The target is an RCK N-terminal domain-containing protein from Endomicrobiia, and the sequence used may represent a single domain of it.

Target sequence: MKKKQFAIIGLGTFGYNVAVELVKKDIQVLAIDNDSEAVNRISRFVTQALVADATDEKVMEDAGVAYCDSVVISIGGNIETSILSTLIVKELGVKNVIVKSSSRWHSKVVAKLGVDTVVYPEFEMAKNL

Starting binder, a 63-residue minibinder: MTEELDGRTYLTTEFTVKAANGNEYIFSMLVAEDNPAALENADDILEVRQKVAEKYVKEKEAQ

Folding the sequences together gives this model.
């Protein structure tokens, strides 16, 4: 039986931990970030790790993103980059695109692009609110 | 449970992680109901999401 393959684009705290937990489930992981330190830190734990610009369609295609069963986009700090990467991944034909949303507005935009799974940021609800 | 986001219907999954200090953190995930690949992978993604959420809450409380 063919193993599932995920790409994780964005290796901040969320993306890094998602990648590690996916490997524990015997899922092949392609990890991508434009920060060489983030990539170096994870490279021992995943199937492949690559320093790349996620807004460069040819680079994403050459990295094999189109062959992944699912792609998780967890690019923090820059919604424009997250949206551009989302569009690129959708245009590569990935069947299950997962975006960690940074806001309700971010969620609405990626939904228009056809994103299949939206992961919202945590919401803290204190008992006294 | 379903929600509409910009005209598309999503299945909503929520869970809560309760911190020792009494704070509750709500985590949610929307999965498009019309996409078999999303539905097929939803359980694995939810399990991973829960484990990552538990780590996040522990780290936030240590600050």
């Amino acid at each position: 039986m063919k193993k599932k393959q995920f790409a994780i684009i964005g290796l901040g705290t969320f993306g890094y931990n998602v990648a590690v937990e996916l490997v524990k489930k015997d899922i092949q992981v392609l990890a991508i970030d434009n920060d060489s330190e983030a990539v170096n830190r994870i490279s021992r734990f995943v199937t492949q790790a690559l320093v790349a610009d996620a807004t460069d369609e040819k680079v994403m295609e050459d990295a094999g993103v189109a062959y992944c069963d699912s792609v998780v986009i967890s690019i923090g700090g820059n919604i424009e980059t997250s949206i551009l990467s989302t569009l690129i991944v959708k245009e590569l034909g990935v069947k299950n695109v997962i975006v960690k949303s940074s806001s309700r507005w971010h969620s609405k935009v990626v939904a228009k692009l056809g994103v299949d799974t939206v992961v919202y940021p945590e919401f803290e609800m204190a008992k006294n609110l | 449970m379903t929600e509409e986001l910009d005209g598309r219907t999503y299945l909503t999954t929520e869970f809560t992680v309760k911190a020792a200090n009494g704070n509750e953190y709500i985590f949610s995930m929307l999965v498009a109901e019309d996409n078999p690949a999303a539905l097929e992978n939803a359980d694995d993604i939810l399990e991973v999401r829960q484990k990552v959420a538990e780590k996040y809450v522990k780290e936030k409380e240590a600050q």

The site centered on a target strand around Val118 to Tyr120, which paired with the binder's third strand. The binder's helix lay against target Phe14, Val18, Glu21 and Lys25, while its first two strands reached the stretch from target Ala111 to Asp116. All structures and outcomes came from comparing computed models, and none was measured. Each round mutated the parent sequence, meaning the best design up to that point.

## Round 1: E24R

The binder bearing E24R was predicted to stick to the target worse than the parent sequence. On the third strand, binder Glu24 had only grazed the target, whereas arginine made a backbone hydrogen bond with target Glu124. Neighboring residues also gained contacts, but binder Val48 lost its packing against target Val18 and Leu22. Gains along the strand may have come at the helix's expense.

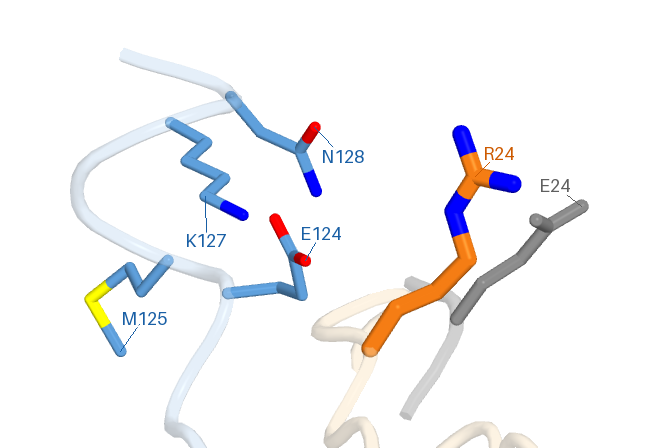
E24R is shown with the old side chain in gray, the new one in orange, and target Glu124, Met125, Lys127 and Asn128 in blue. Each close-up shows one of several predicted models, with close polar atoms joined by dashes; the text goes by what most predictions agree on, which may be fewer bonds.

## Round 2: S28E/Y56L

S28E/Y56L was evaluated for its effect on binding, and the prediction was strongly unfavorable. Binder Ser28 had paired with the backbone of target Tyr120, and Tyr56 in the binder's helix had rested against target Glu122. The mutant could not be placed reliably on the target, so contacts could not explain the loss or assign it to either mutation.

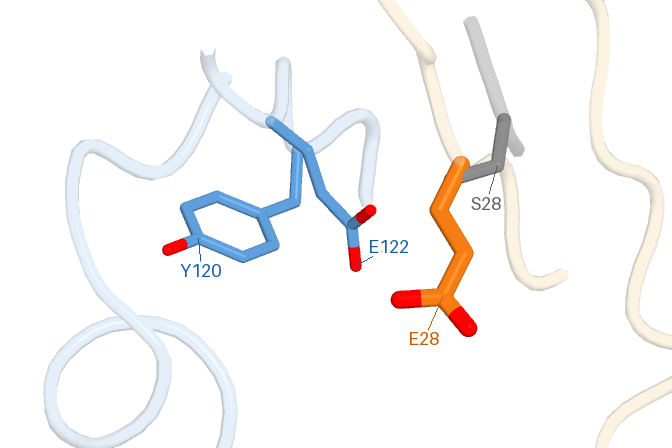
S28E is shown with target Tyr120 and Glu122.

## Round 3: L5M/R49Y

With L5M/R49Y introduced, predicted affinity rose, and both mutations were carried forward. On the binder's first strand, Met5 reached target Ser107 and Lys108 as well as Ala111, which leucine had already touched. In the helix, binder Tyr49 kept arginine's packing against target Phe14 and Val119 and its hydrogen bond to the Tyr120 backbone. An aromatic ring may suit that nonpolar patch better than a charge, though this round did not separate the mutations.

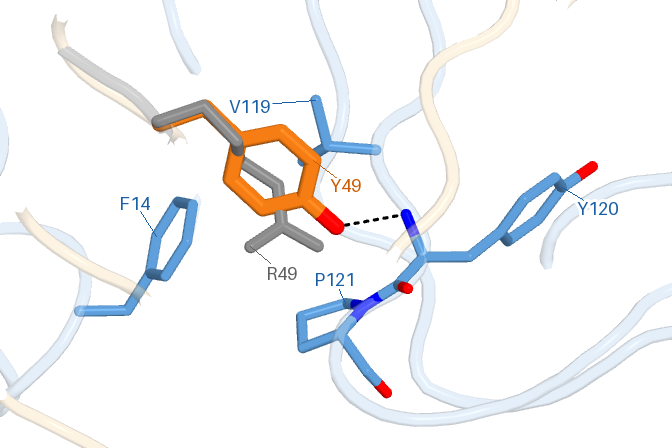
R49Y is shown with target Phe14, Val119, Tyr120 and Pro121.

## Round 4: I26P/N35S

Once mutated by I26P/N35S, the binder was expected to bind more strongly, and it became the parent sequence. Binder Pro26 kept a backbone hydrogen bond with target Glu122 and packed against it, giving up isoleucine's bond with Phe123. Flanking binder residues Tyr25 and Phe27 settled onto target Phe123, perhaps because proline reshaped the strand. In the loop, binder Ser35 held target Asp116 but lost asparagine's bond to the Lys95 backbone. Either mutation could have supplied the gain.

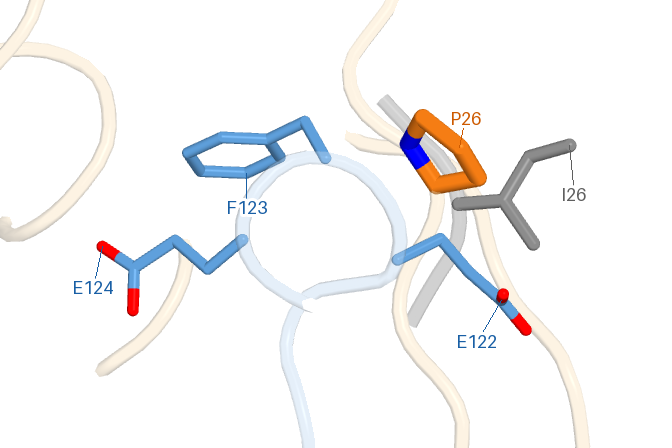
I26P is shown with target Glu122, Phe123 and Glu124.

## Round 5: L30Y/A37K

The L30Y/A37K binder was predicted to stick about as well as the parent sequence, which was retained. Binder Tyr30 kept the backbone pairing with target Val118 and added packing there. In the helix, binder Lys37 touched target Lys95 but lost alanine's contact with Asn96. The preserved strand pairing may explain the tolerance.

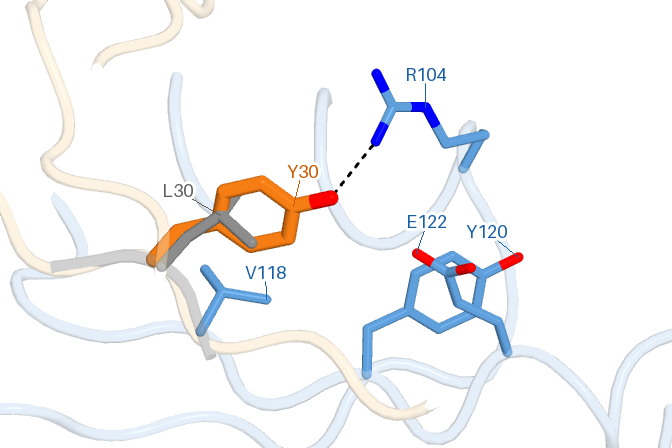
L30Y is shown with target Arg104, Val118, Tyr120 and Glu122.

## Round 6: E14D/Y49F

The computed effect of E14D/Y49F on binding was neutral, and neither mutation was kept. Asp14, on the binder's second strand, still placed a negative charge near target Glu122. Binder Phe49 lost the hydrogen bond to the target Tyr120 backbone but stayed against Phe14 and Val119, suggesting that the ring mattered more than the hydroxyl.

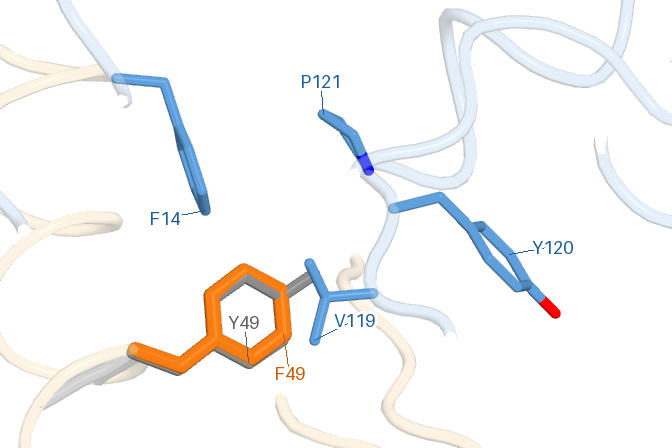
Y49F is shown with target Phe14, Val119, Tyr120 and Pro121.

## Round 7: F27M/Y49E

With F27M/Y49E introduced, modelled affinity fell. Binder Met27 preserved phenylalanine's contacts with target Pro121 and Phe123. Binder Glu49 still touched target Val119 but lost Phe14 and the bond to Tyr120. Replacing a ring with a charge on this nonpolar patch was a plausible cause, although F27M may have contributed.

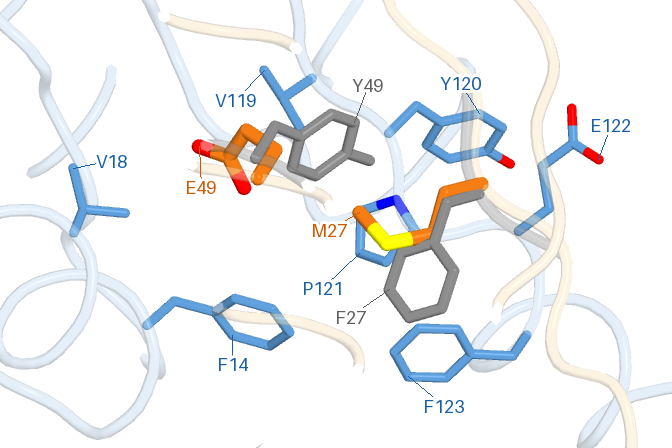
F27M/Y49E is shown with target residues including Phe14, Val119, Pro121 and Phe123.

## Round 8: M1Q/Y56L

After M1Q/Y56L, the binder was expected to bind more strongly, and both mutations were adopted. Binder position 1 made no lasting contact in either form. In the parent sequence, Tyr56 had touched target Thr13, Phe14, Pro121, Phe123 and Glu124, with hydrogen bonds to Lys100 and Glu124. Leucine kept only target Thr13 and Phe14, so the contacts did not explain the gain. The contrast with round 2 suggested that the effect of Y56L depended on the surrounding sequence.

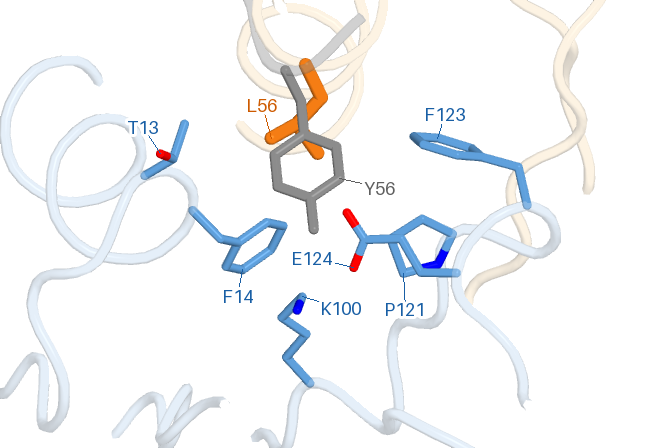
Y56L is shown with target Thr13, Phe14, Lys100, Pro121, Phe123 and Glu124.

## Round 9: A38G/Y49F

The binder bearing A38G/Y49F was predicted to hold the target about as well as the parent sequence and was set aside. Glycine at binder position 38 loosened the helix's contact with target Asp116, which also lost its salt bridge to binder Arg8. Binder Phe49 exchanged its hydrogen bond to target Tyr120 for packing.

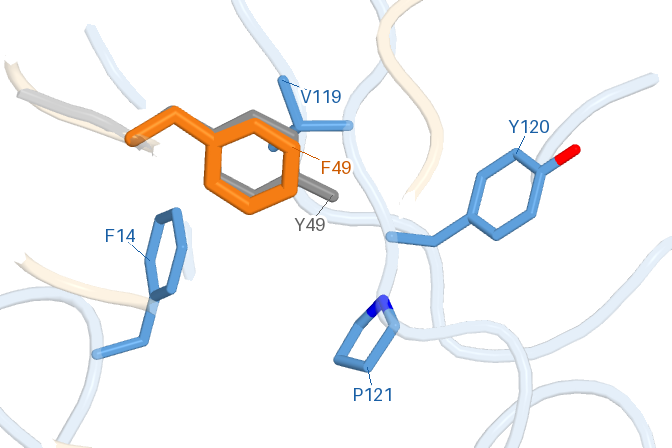
Y49F is shown beside target Phe14, Val119, Tyr120 and Pro121.

## Round 10: D6G

D6G was evaluated for binding, and the prediction was favorable, so it joined the parent sequence. In the loop between the binder's first two strands, Asp6 had formed a salt bridge with target Lys112. Glycine gave this up and only skimmed the target, while binder Met5 gained packing against target Lys108. Glycine may have eased the turn enough to outweigh the lost charge pair.

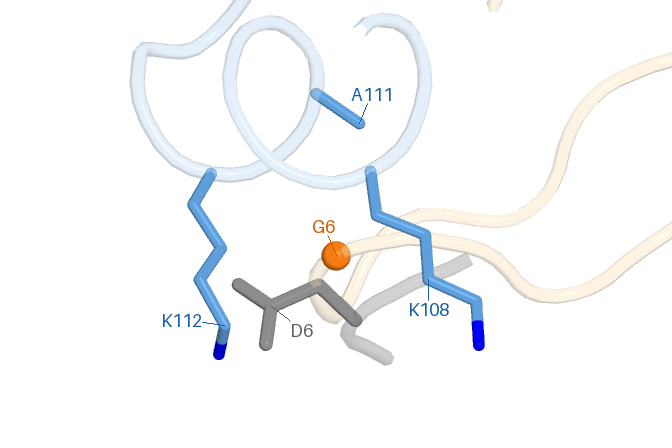
D6G is shown with target Lys108, Ala111 and Lys112.

## Round 11: S28E

With S28E introduced, predicted affinity held steady, and serine was retained. Binder Glu28 kept the backbone bond and packing with target Tyr120 but lost serine's hydrogen bond to Glu122. That side-chain bond therefore appeared dispensable in this background.

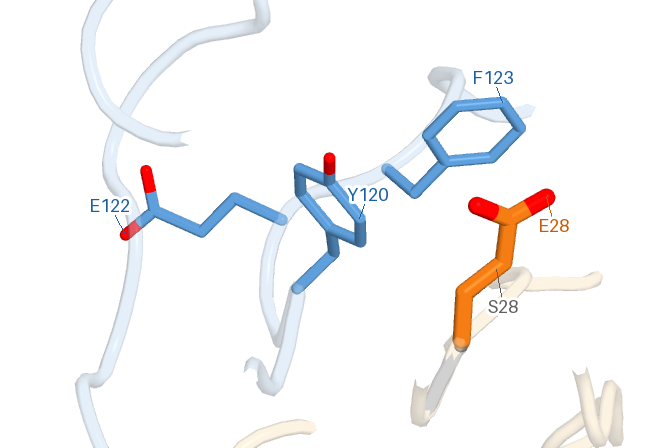
S28E is shown with target Tyr120, Glu122 and Phe123.

## Round 12: Y10D/A37V

Mutated by Y10D/A37V, the binder was expected to bind far less strongly. On the second strand, binder Tyr10 had lain against target Ala111 and bonded to the Val115 backbone. Aspartate made no stable contact, and nearby binder Arg8 lost its bonds to target Gly114 and Asp116. Binder Val37 kept target Asn96 but lost Lys95. Removing the tyrosine probably loosened this edge of the interface, though it was not tested alone.

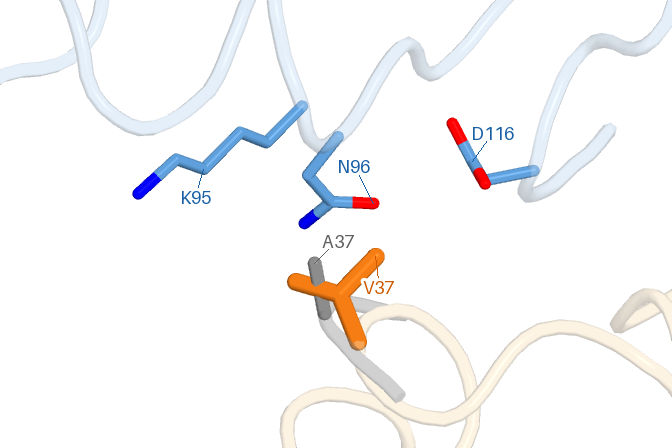
A37V is shown with target Lys95, Asn96 and Asp116.

## Round 13: I45L

The I45L binder was predicted to stick about as well as the parent sequence and was not adopted. In the helix, binder Leu45 stayed against target Ile98 but lost isoleucine's contact with Phe6. A nonpolar side chain of the same size seemed sufficient, despite its different branching.

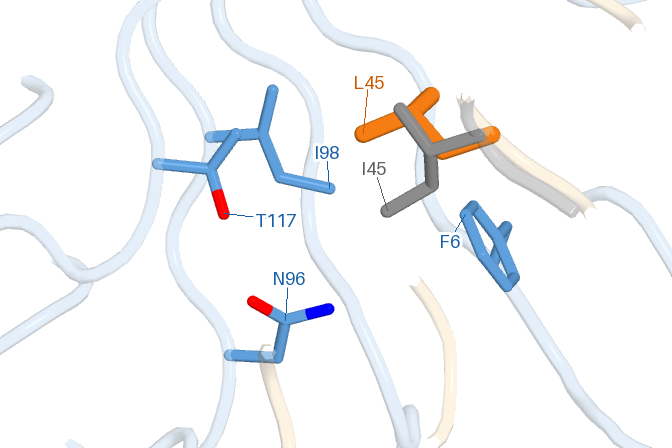
I45L is shown with target Phe6, Asn96, Ile98 and Thr117.

## Round 14: S28E/A53M

The computed effect of S28E/A53M on binding was unfavorable. Binder Glu28 gained a salt bridge with target Arg104 but sat near the like-charged Glu122. Binder Met53 reached from the helix to target Phe14 and Leu129, where alanine had made no lasting contact. Meanwhile, binder Tyr25 and Phe27 left target Phe123, and binder Tyr49 lost its hydrogen bond. Since S28E alone had been neutral, the added bulk of methionine, alone or with glutamate, probably disturbed the existing packing.

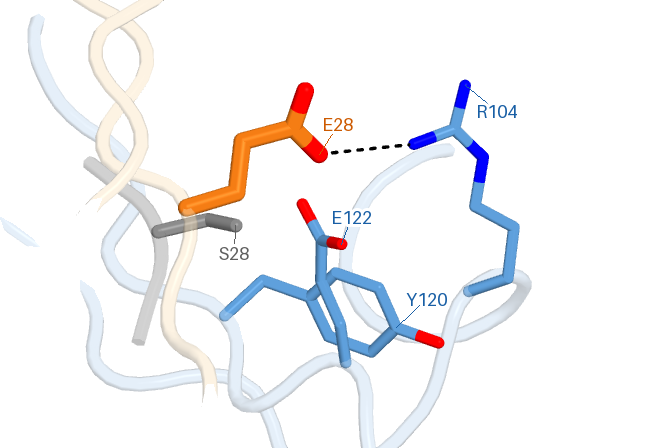
S28E is shown with target Arg104, Tyr120 and Glu122.

## Round 15: M5L/I45L

With M5L/I45L introduced, modelled affinity was essentially unchanged, and the parent sequence stood. Binder Leu5 covered target Ser107, Lys108 and Ala111 as methionine had. Binder Leu45 kept target Ile98 and traded Phe6 for Thr117. Both substitutions preserved nonpolar packing, which probably explained the tolerance.

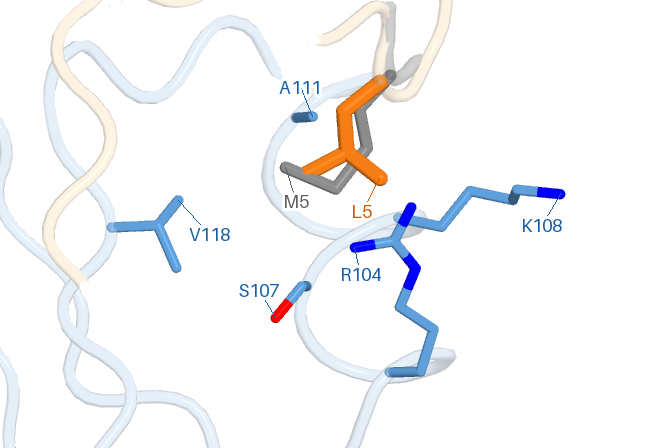
M5L is shown with target Arg104, Ser107, Lys108, Ala111 and Val118.

## Round 16: Y10E/K55N

After Y10E/K55N, the binder was expected to bind much more weakly. Binder Glu10 lost tyrosine's hold on target Ala111 and Val115, and the binder's first strand lost contacts with target Arg104, Ser107 and Lys108. In the helix, binder Asn55 bonded to target Asn17 but gave up lysine's salt bridge with Glu21. The resemblance to round 12 pointed toward replacement of binder Tyr10 by an acid, although both rounds included another mutation.

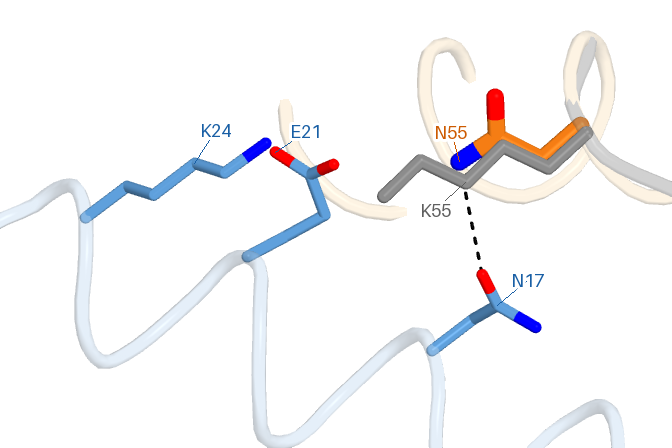
K55N is shown with target Asn17, Glu21 and Lys24.

## Round 17: M5L

The binder bearing M5L was predicted to stick about as well as the parent sequence, and methionine stayed. Leucine again touched target Ser107, Lys108 and Ala111. This reversion suggested that R49Y had driven the gain in round 3, although the background had since changed.

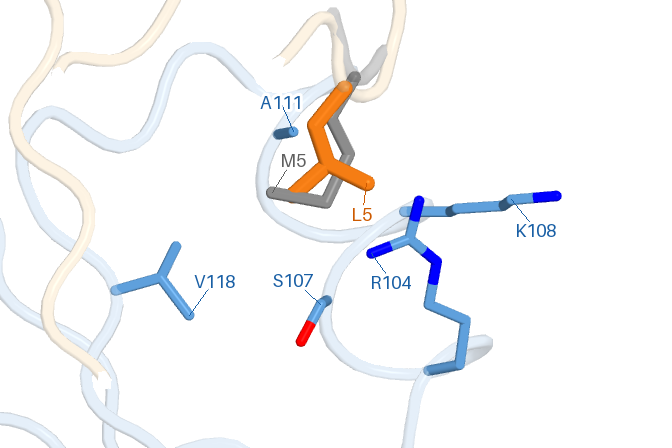
M5L is shown beside target Arg104, Ser107, Lys108, Ala111 and Val118.

## Round 18: K60Y

K60Y was evaluated for binding, and the prediction was neutral, so it was not kept. Near the end of the helix, binder Tyr60 maintained lysine's packing against target Phe123 and added Met125. The extra contact brought no evident benefit.

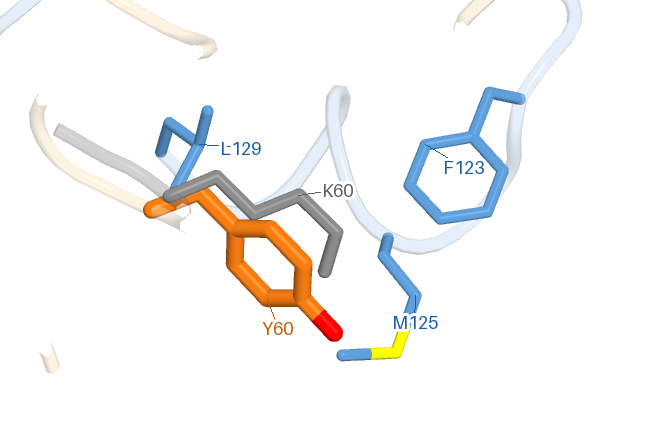
K60Y is shown with target Phe123, Met125 and Leu129.

## Round 19: Y49F

With Y49F introduced alone, predicted affinity held steady, and tyrosine was retained. Binder Phe49 packed against target Phe14, Val119 and Tyr120 without the hydrogen bond to the Tyr120 backbone. This supported the inference from rounds 6 and 9 that the hydroxyl was optional.

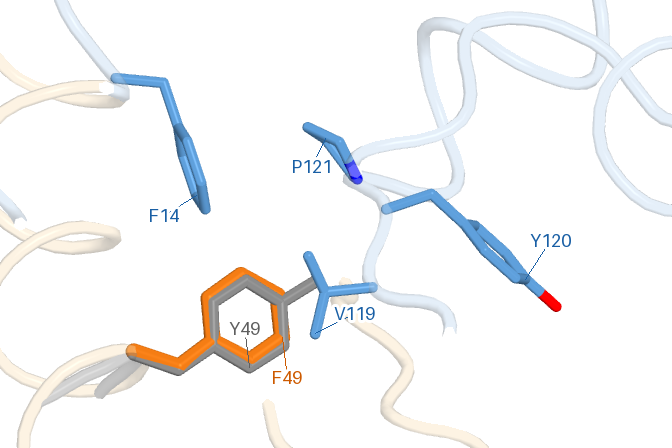
Y49F is shown among target Phe14, Val119, Tyr120 and Pro121.

## The final design and the target's preferences

The best design emerged from round 10 and carried M1Q/L5M/D6G/I26P/N35S/R49Y/Y56L. It was predicted to bind far better than the starting binder, and its interface was modelled with confidence.

Final sequence: QTEEMGGRTYLTTEFTVKAANGNEYPFSMLVAEDSPAALENADDILEVYQKVAEKLVKEKEAQ

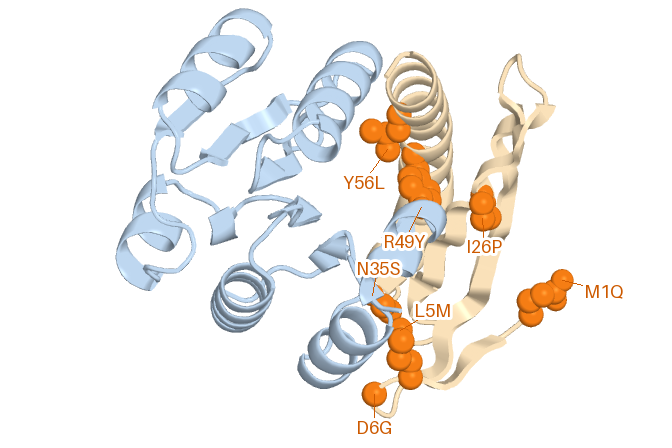
The final complex is shown with the target in pale blue, the binder in pale orange, and side chains that differ from the start as orange spheres.

The predictions favored a binder strand whose positions 26, 28, 30 and 32 paired through the backbone with target Glu122, Tyr120, Val118 and Asp116. Side chains at binder positions 28 and 30 had some latitude, while binder Tyr25 and Phe27 flanked Pro26 and covered target Phe123. On the binder's helix, the models favored an aromatic ring at 49 against target Phe14 and Val119, and accepted isoleucine or leucine at 45. Binder Val48 and Val52 extended that nonpolar face, and binder Asp44 and Glu47 paired with target Lys25, though these four were never varied.

At the other edge, the favored binder had methionine or leucine at 5, glycine at 6, and Arg8 and Tyr10 bonded to the target loop around Val115. The combinations to avoid were chiefly those placing an acid at binder position 10, followed by those with an acid at 49 or added bulk at 53, each inferred from paired mutations. Arginine at binder position 24 was disfavored on its own. Overall, the predictions favored preserving the strand pairing and its neighboring nonpolar packing over adding contacts that displaced that packing.